Q: What surface of the target does this binder cover?

A: It covers a largely helical stretch of the YgaB-like protein from Caldibacillus debilis, where leucines and a phenylalanine lie among polar and acidic side chains.

Q: The target sequence is: MEDPKHTLAYIRSELLRIETMAGTLSAIEKEHFHQLNRFDQRELADLAVEEQNAARQLNAIRTICLSLSQKIGEMLQEEAGSGTSERRNHEAVH

The starting binder, a nanobody, is: QVQLQESGGGLVQAGGSLRLSCAASGNIFSTSVVGWYRQAPGKEREFVAAISRFGKTKYADSVKGRFTISRDNAKNTVYLQMNSLKPEDTAVYYCASINYGYWGQGTQVTVSS

Modelled complex:
Amino acid sequence: MEDPKHTLAYIRSELLRIETMAGTLSAIEKEHFHQLNRFDQRELADLAVEEQNAARQLNAIRTICLSLSQKIGEMLQEEAGSGTSERRNHEAVH
Amino acid sequence: QVQLQESGGGLVQAGGSLRLSCAASGNIFSTSVVGWYRQAPGKEREFVAAISRFGKTKYADSVKGRFTISRDNAKNTVYLQMNSLKPEDTAVYYCASINYGYWGQGTQVTVSS
Repeated sequence: MEDPKHTLAYIRSELLRIETMAGTLSAIEKEHFHQLNRFDQRELADLAVEEQNAARQLNAIRTICLSLSQKIGEMLQEEAGSGTSERRNHEAVH
Repeated sequence: QVQLQESGGGLVQAGGSLRLSCAASGNIFSTSVVGWYRQAPGKEREFVAAISRFGKTKYADSVKGRFTISRDNAKNTVYLQMNSLKPEDTAVYYCASINYGYWGQGTQVTVSS
């Protein structure tokens, strides 16, 4: 069975990877939106909205991944800080 | 550097059907909205149909219900199925890779009454 701390670090790493992929795809979809509007805004507006909606959904995914990654990072730092604090407290009893 | 090649044009009687194909020399259709435009003699180029990367389609009112755009990403090809053709559909038909701004050379469609 894996150490919970190692498992949390792995999950955080994967969330950051997903965040990066979603951010890249969101930027590509935003550029596609602009490309359609430049080519034929009148006739392609409905299809351009589809690209913009995709970009918004990808950005929402990015935001969720960042929030979860940040929360896991805080948990990992609190555990390390708590461990350090406990050692200092034991040393201070001396 | 990417070339688009239309094919499938020709002469057909009113009420007939044709299927146009647009093939790309590069693998660009999976990442682009593809459209068909047409230009009749003495007229401005006009929109016919488009298909998004997600499969959503848009048609000009004049062809809706008669024309169907589709794509085959494995073959890097987009099709325009044209049914119930009218003399008013006579034009040079151009495909375009809209996101990248590439145009084909066009294929002539002539519908005789």

How are its mutations judged?

A: All structures and binding changes here are computed predictions, not measurements. Each candidate is compared with its parent, the best design so far. Numbering runs sequentially along each chain, not by an antibody scheme.

Q: How does binding shift with I to T at position 98 and N to L at position 99?

A: It is predicted to shift downward, so the parent stays. In the binder's CDR3, I98 rests against target L36, F39 and L44, while N99 meets target H32 and hydrogen-bonds to Q35. The candidate cannot be placed reliably. Lost hydrophobic contact or lost hydrogen bonding could be responsible.

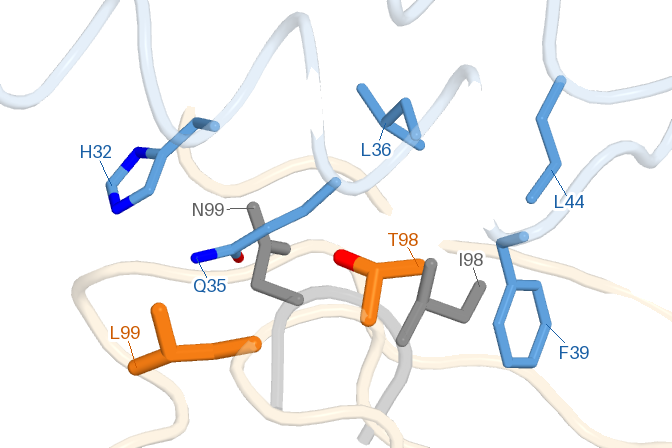
I to T at position 98 and N to L at position 99, with old side chains gray, new ones orange, and target H32, Q35, L36, F39 and L44 blue. Only one of the repeated predictions is pictured each time, with dashes for its possible hydrogen bonds; the text counts only contacts that most of the models share.

Q: What happens with T to L at position 31?

A: Predicted binding gets far weaker, and the mutation is dropped. This CDR1 threonine only grazes target H32. With no dependable placement for the candidate, the contacts don't explain so large a loss.

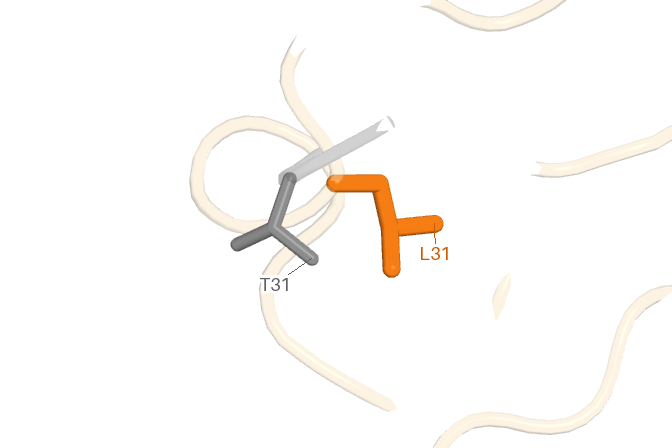
T to L at position 31, with no target residue close enough to draw.

Q: After I to L at position 98, does binding go down?

A: No, it is predicted to go up, and this becomes the parent. Leucine keeps target F39 and L44 but gives up L36, which binder N99 now contacts. Moving the side chain's branch away from the backbone may suit this hydrophobic patch.

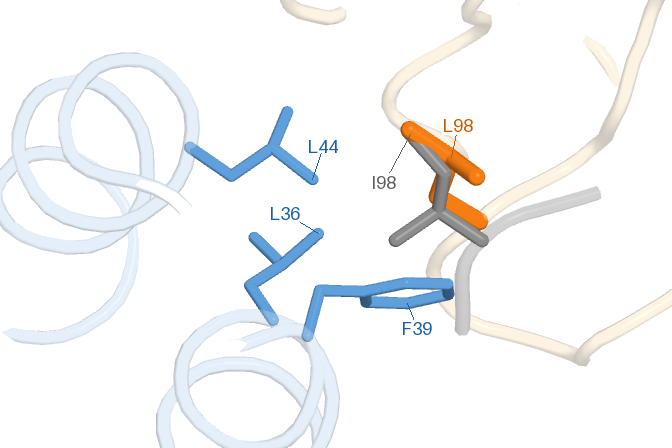
I to L at position 98, with target L36, F39 and L44.

Q: Does binding shift with A to K at position 50 and I to L at position 51?

A: It shifts far downward in the prediction, so neither is kept. In CDR2, A50 brushes target L44 and L47, while I51 makes no consistent contact. The candidate's placement is uncertain. A long, charged lysine may fit poorly beside those leucines, though its effect isn't isolated.

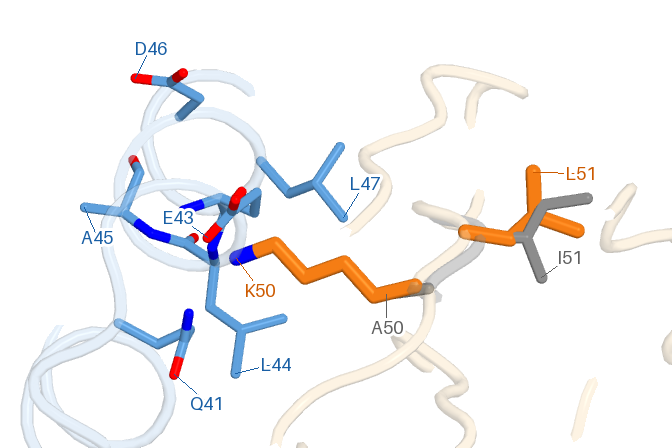
A to K at position 50 and I to L at position 51, laid onto the parent's pose, with target E43, L44 and L47.

Q: What if we go with T to V at position 31 and Y to S at position 100?

A: Modelled binding gets weaker, and the parent stays. Binder T31 lightly touches target H32, and Y100 in CDR3 leans against it. Neither replacement holds a contact. Losing the aromatic ring against histidine is a plausible cause, but either mutation could contribute.

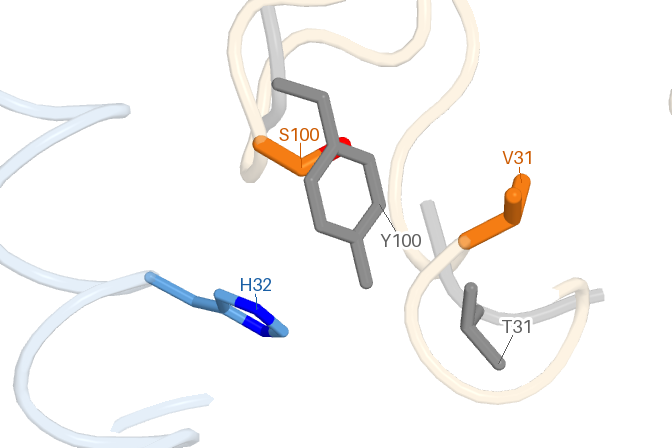
Y to S at position 100 and T to V at position 31, with target H32.

Q: Does binding fall after S to I at position 52 and N to S at position 99?

A: Yes, it is predicted to fall, so both are discarded. In CDR2, isoleucine lies against target L47, E50 and E51 but cannot make serine's hydrogen bond to E50. The parent's N99 hydrogen-bonds to target H32 and contacts L36, whereas serine only skims H32 and Q35. Binder R53 also loses its salt bridge to target E51. Gains elsewhere, including a bridge from binder D61 to target R42, apparently don't compensate.

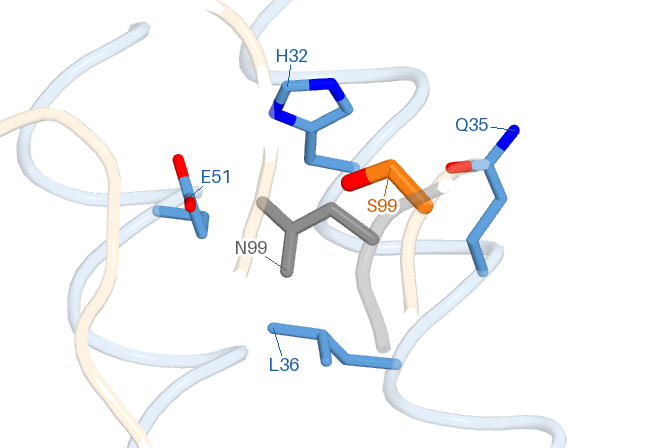
N to S at position 99, with target H32, Q35, L36 and E51.

Q: How does binding shift, if at all, with G to R at position 101?

A: Predicted binding hardly shifts, and the parent stays. This CDR3 glycine has no regular partner. Arginine hydrogen-bonds to target Q35 and reaches F39, but sits near target R38, where charge repulsion may cancel the benefit.

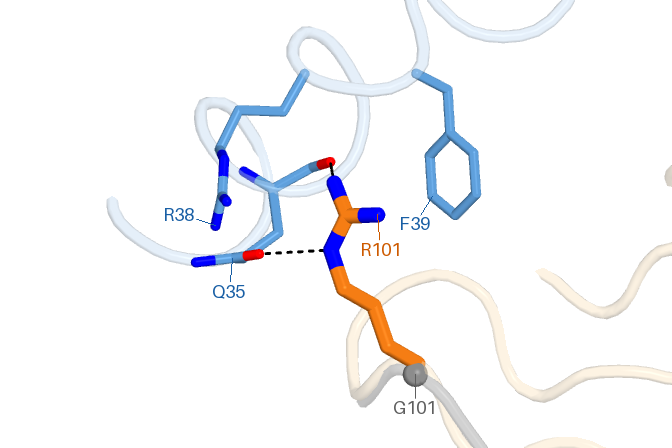
G to R at position 101, with target Q35, R38 and F39.

Q: What happens with K to R at position 58?

A: Computed binding is roughly unchanged, so lysine stays. Either side chain at this CDR2 position lies along target E43, D46 and L47 and forms a salt bridge with D46. A long, positive residue seems to serve either way.

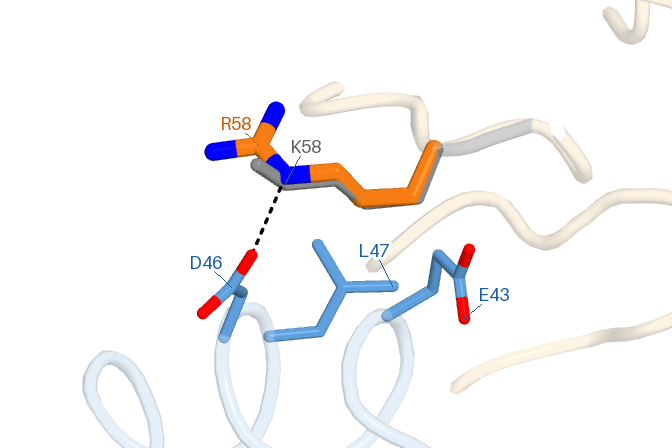
K to R at position 58, with target E43, D46 and L47.

Q: After S to N at position 30, does binding drop?

A: No, it is expected to stay level, and the parent is retained. Neither residue at this CDR1 position steadily engages the target, which probably explains the indifference.

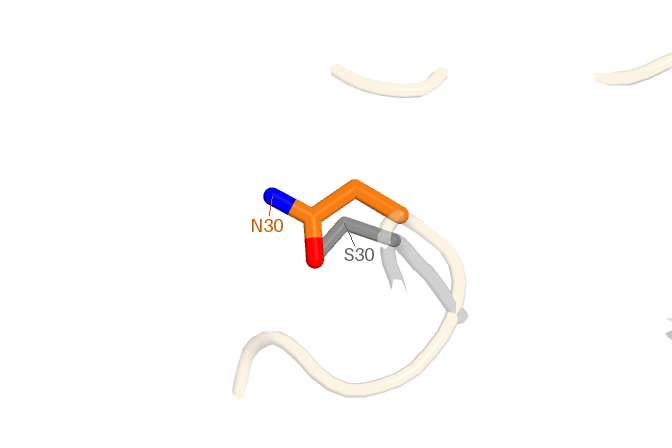
S to N at position 30, with no target residue near enough to show.

Q: How does binding respond to F to K at position 54 and N to T at position 99?

A: It is predicted to shift upward, making this the parent. In CDR2, lysine keeps phenylalanine's contact with target E50 and adds a backbone hydrogen bond to it. Binder T99 stays against target H32, without asparagine's hydrogen bond or its contact with L36. Binder R53 and W103 gain packing against target E51 and F39 respectively, while binder K56 leaves E50. Positive charge may suit this acidic area, but neither mutation can be credited alone.

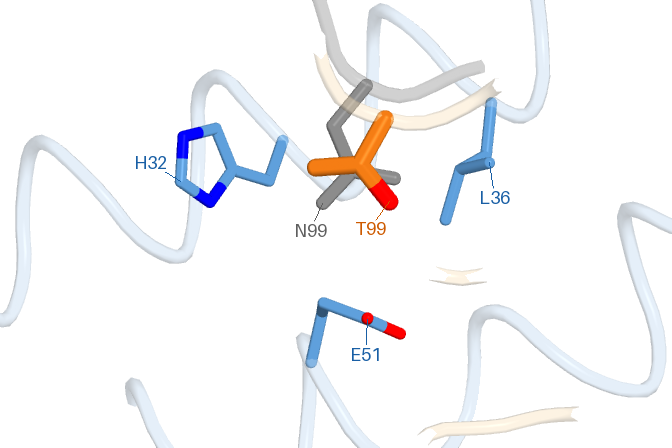
N to T at position 99, with target H32, L36 and E51.

Q: What does L to V at position 98 do?

A: Predicted binding gets weaker, so leucine stays. Valine touches target L36 as well as leucine's partners, F39 and L44. Being shorter and branched near the backbone, it may nevertheless fill the space less well.

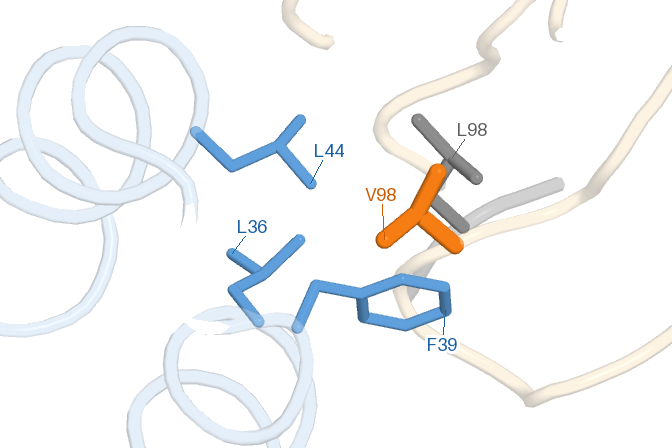
L to V at position 98, with target L36, F39 and L44.

Q: Does binding go down after S to D at position 52?

A: Yes, the prediction falls sharply, and the candidate is dropped. Aspartate keeps contact with target L47 but loses serine's hydrogen bond to E50, whose negative charge probably repels it. Binder K54 trades its backbone hydrogen bond to E50 for a salt bridge, and binder R53 loses packing against target E51.

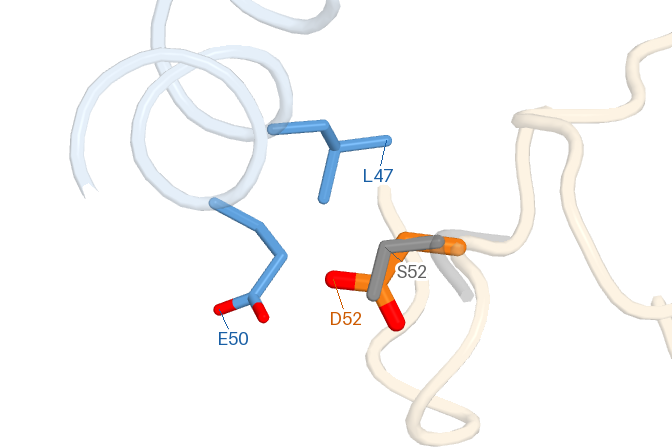
S to D at position 52, with target L47 and E50.

Q: Is there a shift with L to I at position 98?

A: Modelled binding shifts downward, so the parent stays. Restoring isoleucine regains target L36 alongside F39 and L44. As with valine, the side chain's shape seems to matter more than how many residues it reaches.

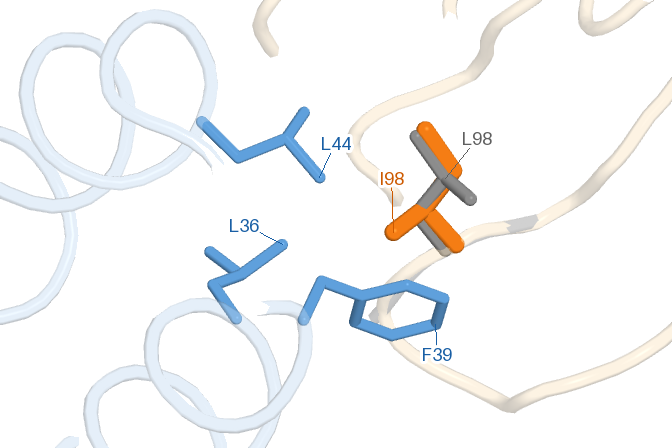
L to I at position 98, with target L36, F39 and L44.

Q: What happens with R to Y at position 53 and Y to G at position 100?

A: Binding is predicted to weaken, and neither is kept. In CDR2, tyrosine still meets target E51 but cannot form arginine's salt bridges to E29 and E51. Glycine removes the ring against target H32 and only grazes Q35. Binder K54 also loses its backbone hydrogen bond to target E50. Any of these losses could matter.

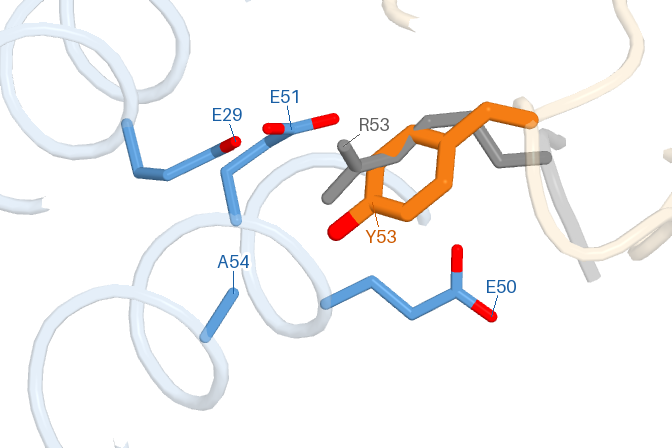
R to Y at position 53, with target E29, E50, E51 and A54.

Q: After R to H at position 53 and Y to N at position 100, is binding lower?

A: Yes, it is computed to be lower, so the parent stays. Histidine, shorter and mostly uncharged, loses the salt bridges and scarcely reaches target E51. Asparagine only brushes target H32, and binder K54 loses its hold on target E50. Again, the mutations' effects can't be separated.

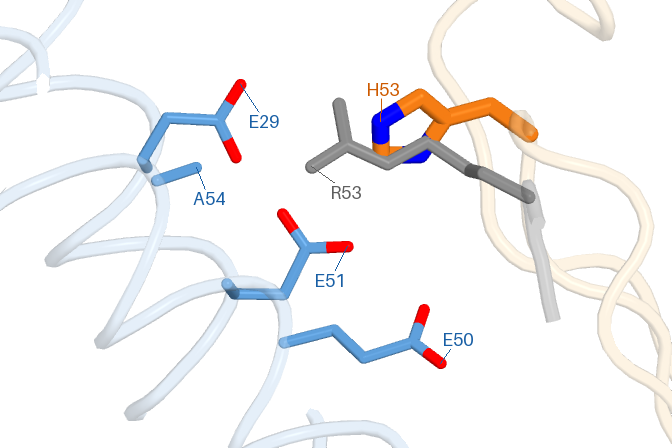
R to H at position 53, with target E29, E50, E51 and A54.

Q: How does binding shift with A to I at position 50?

A: It is predicted to shift far downward, so alanine stays. Alanine skims target L44 and L47, whereas isoleucine presses against E43 and L44. Binder V33 and Y37 gain contacts, but binder F47 loses target L44, and binder S52 and K54 lose their hydrogen bonds to target E50. The added bulk may push the interface out of register.

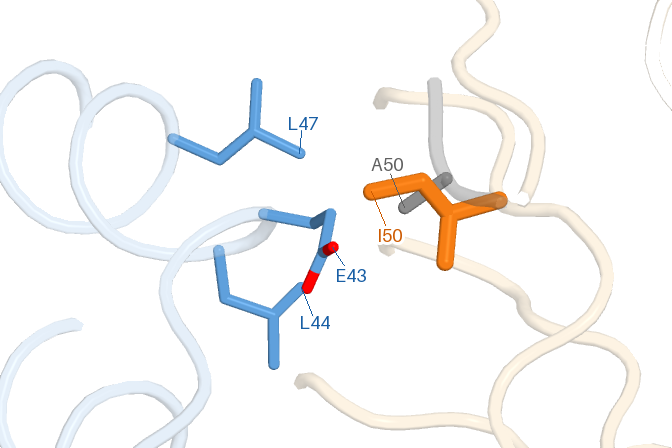
A to I at position 50, with target E43, L44 and L47.

Q: What if we go with K to Y at position 54 and L to V at position 98?

A: Predicted binding gets far weaker, and both are discarded. Tyrosine contacts target E50 without lysine's backbone hydrogen bond, while valine again adds target L36 to F39 and L44. Valine alone costs less in the same parent, suggesting that replacing K54 adds to the loss.

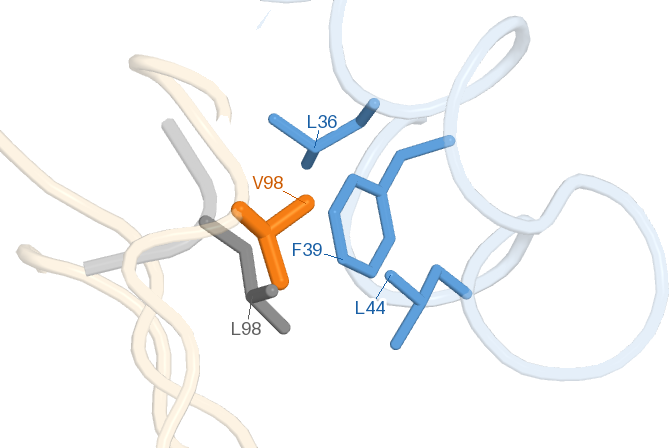
L to V at position 98, with target L36, F39 and L44.

Q: Which design comes out best overall?

A: It carries F to K at position 54, I to L at position 98 and N to T at position 99. Its predicted binding is far better than the starting design's, with moderate confidence in the modelled interface.

Its sequence is: QVQLQESGGGLVQAGGSLRLSCAASGNIFSTSVVGWYRQAPGKEREFVAAISRKGKTKYADSVKGRFTISRDNAKNTVYLQMNSLKPEDTAVYYCASLTYGYWGQGTQVTVSS

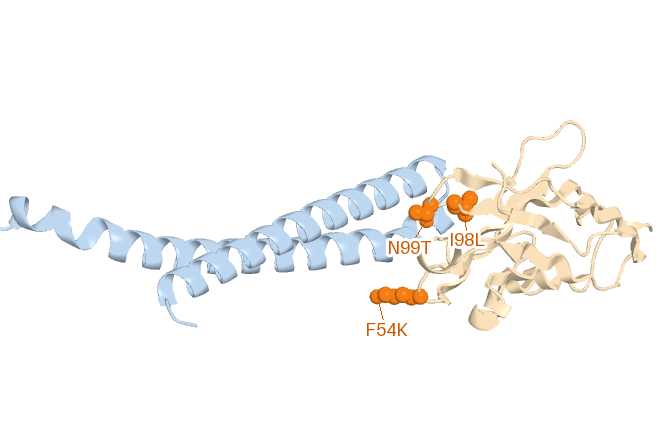
The whole final complex, with the target pale blue, the binder pale orange, and side chains that differ from the start as orange spheres.

Q: What does this target want from a binder?

A: Against target F39 and L44, the predictions favor leucine at binder position 98 over isoleucine or valine. Binder V33 and the framework aromatics F47 and W103 add hydrophobic contact, though no candidate varies them.

Along the target's acidic stretch, they favor positive charge and hydrogen bonding from CDR2. Binder R53 pairs with target E29 and E51, binder S52 and K54 engage target E50, and lysine or arginine at position 58 pairs with target D46. Binder T99 and the ring of Y100 cover target H32. The evidence for positions 53, 54, 99 and 100 comes from paired mutations, so it is less certain.

The predictions also favor keeping a small alanine at binder position 50, and avoiding bulk there, aspartate at position 52 and leucine at position 31.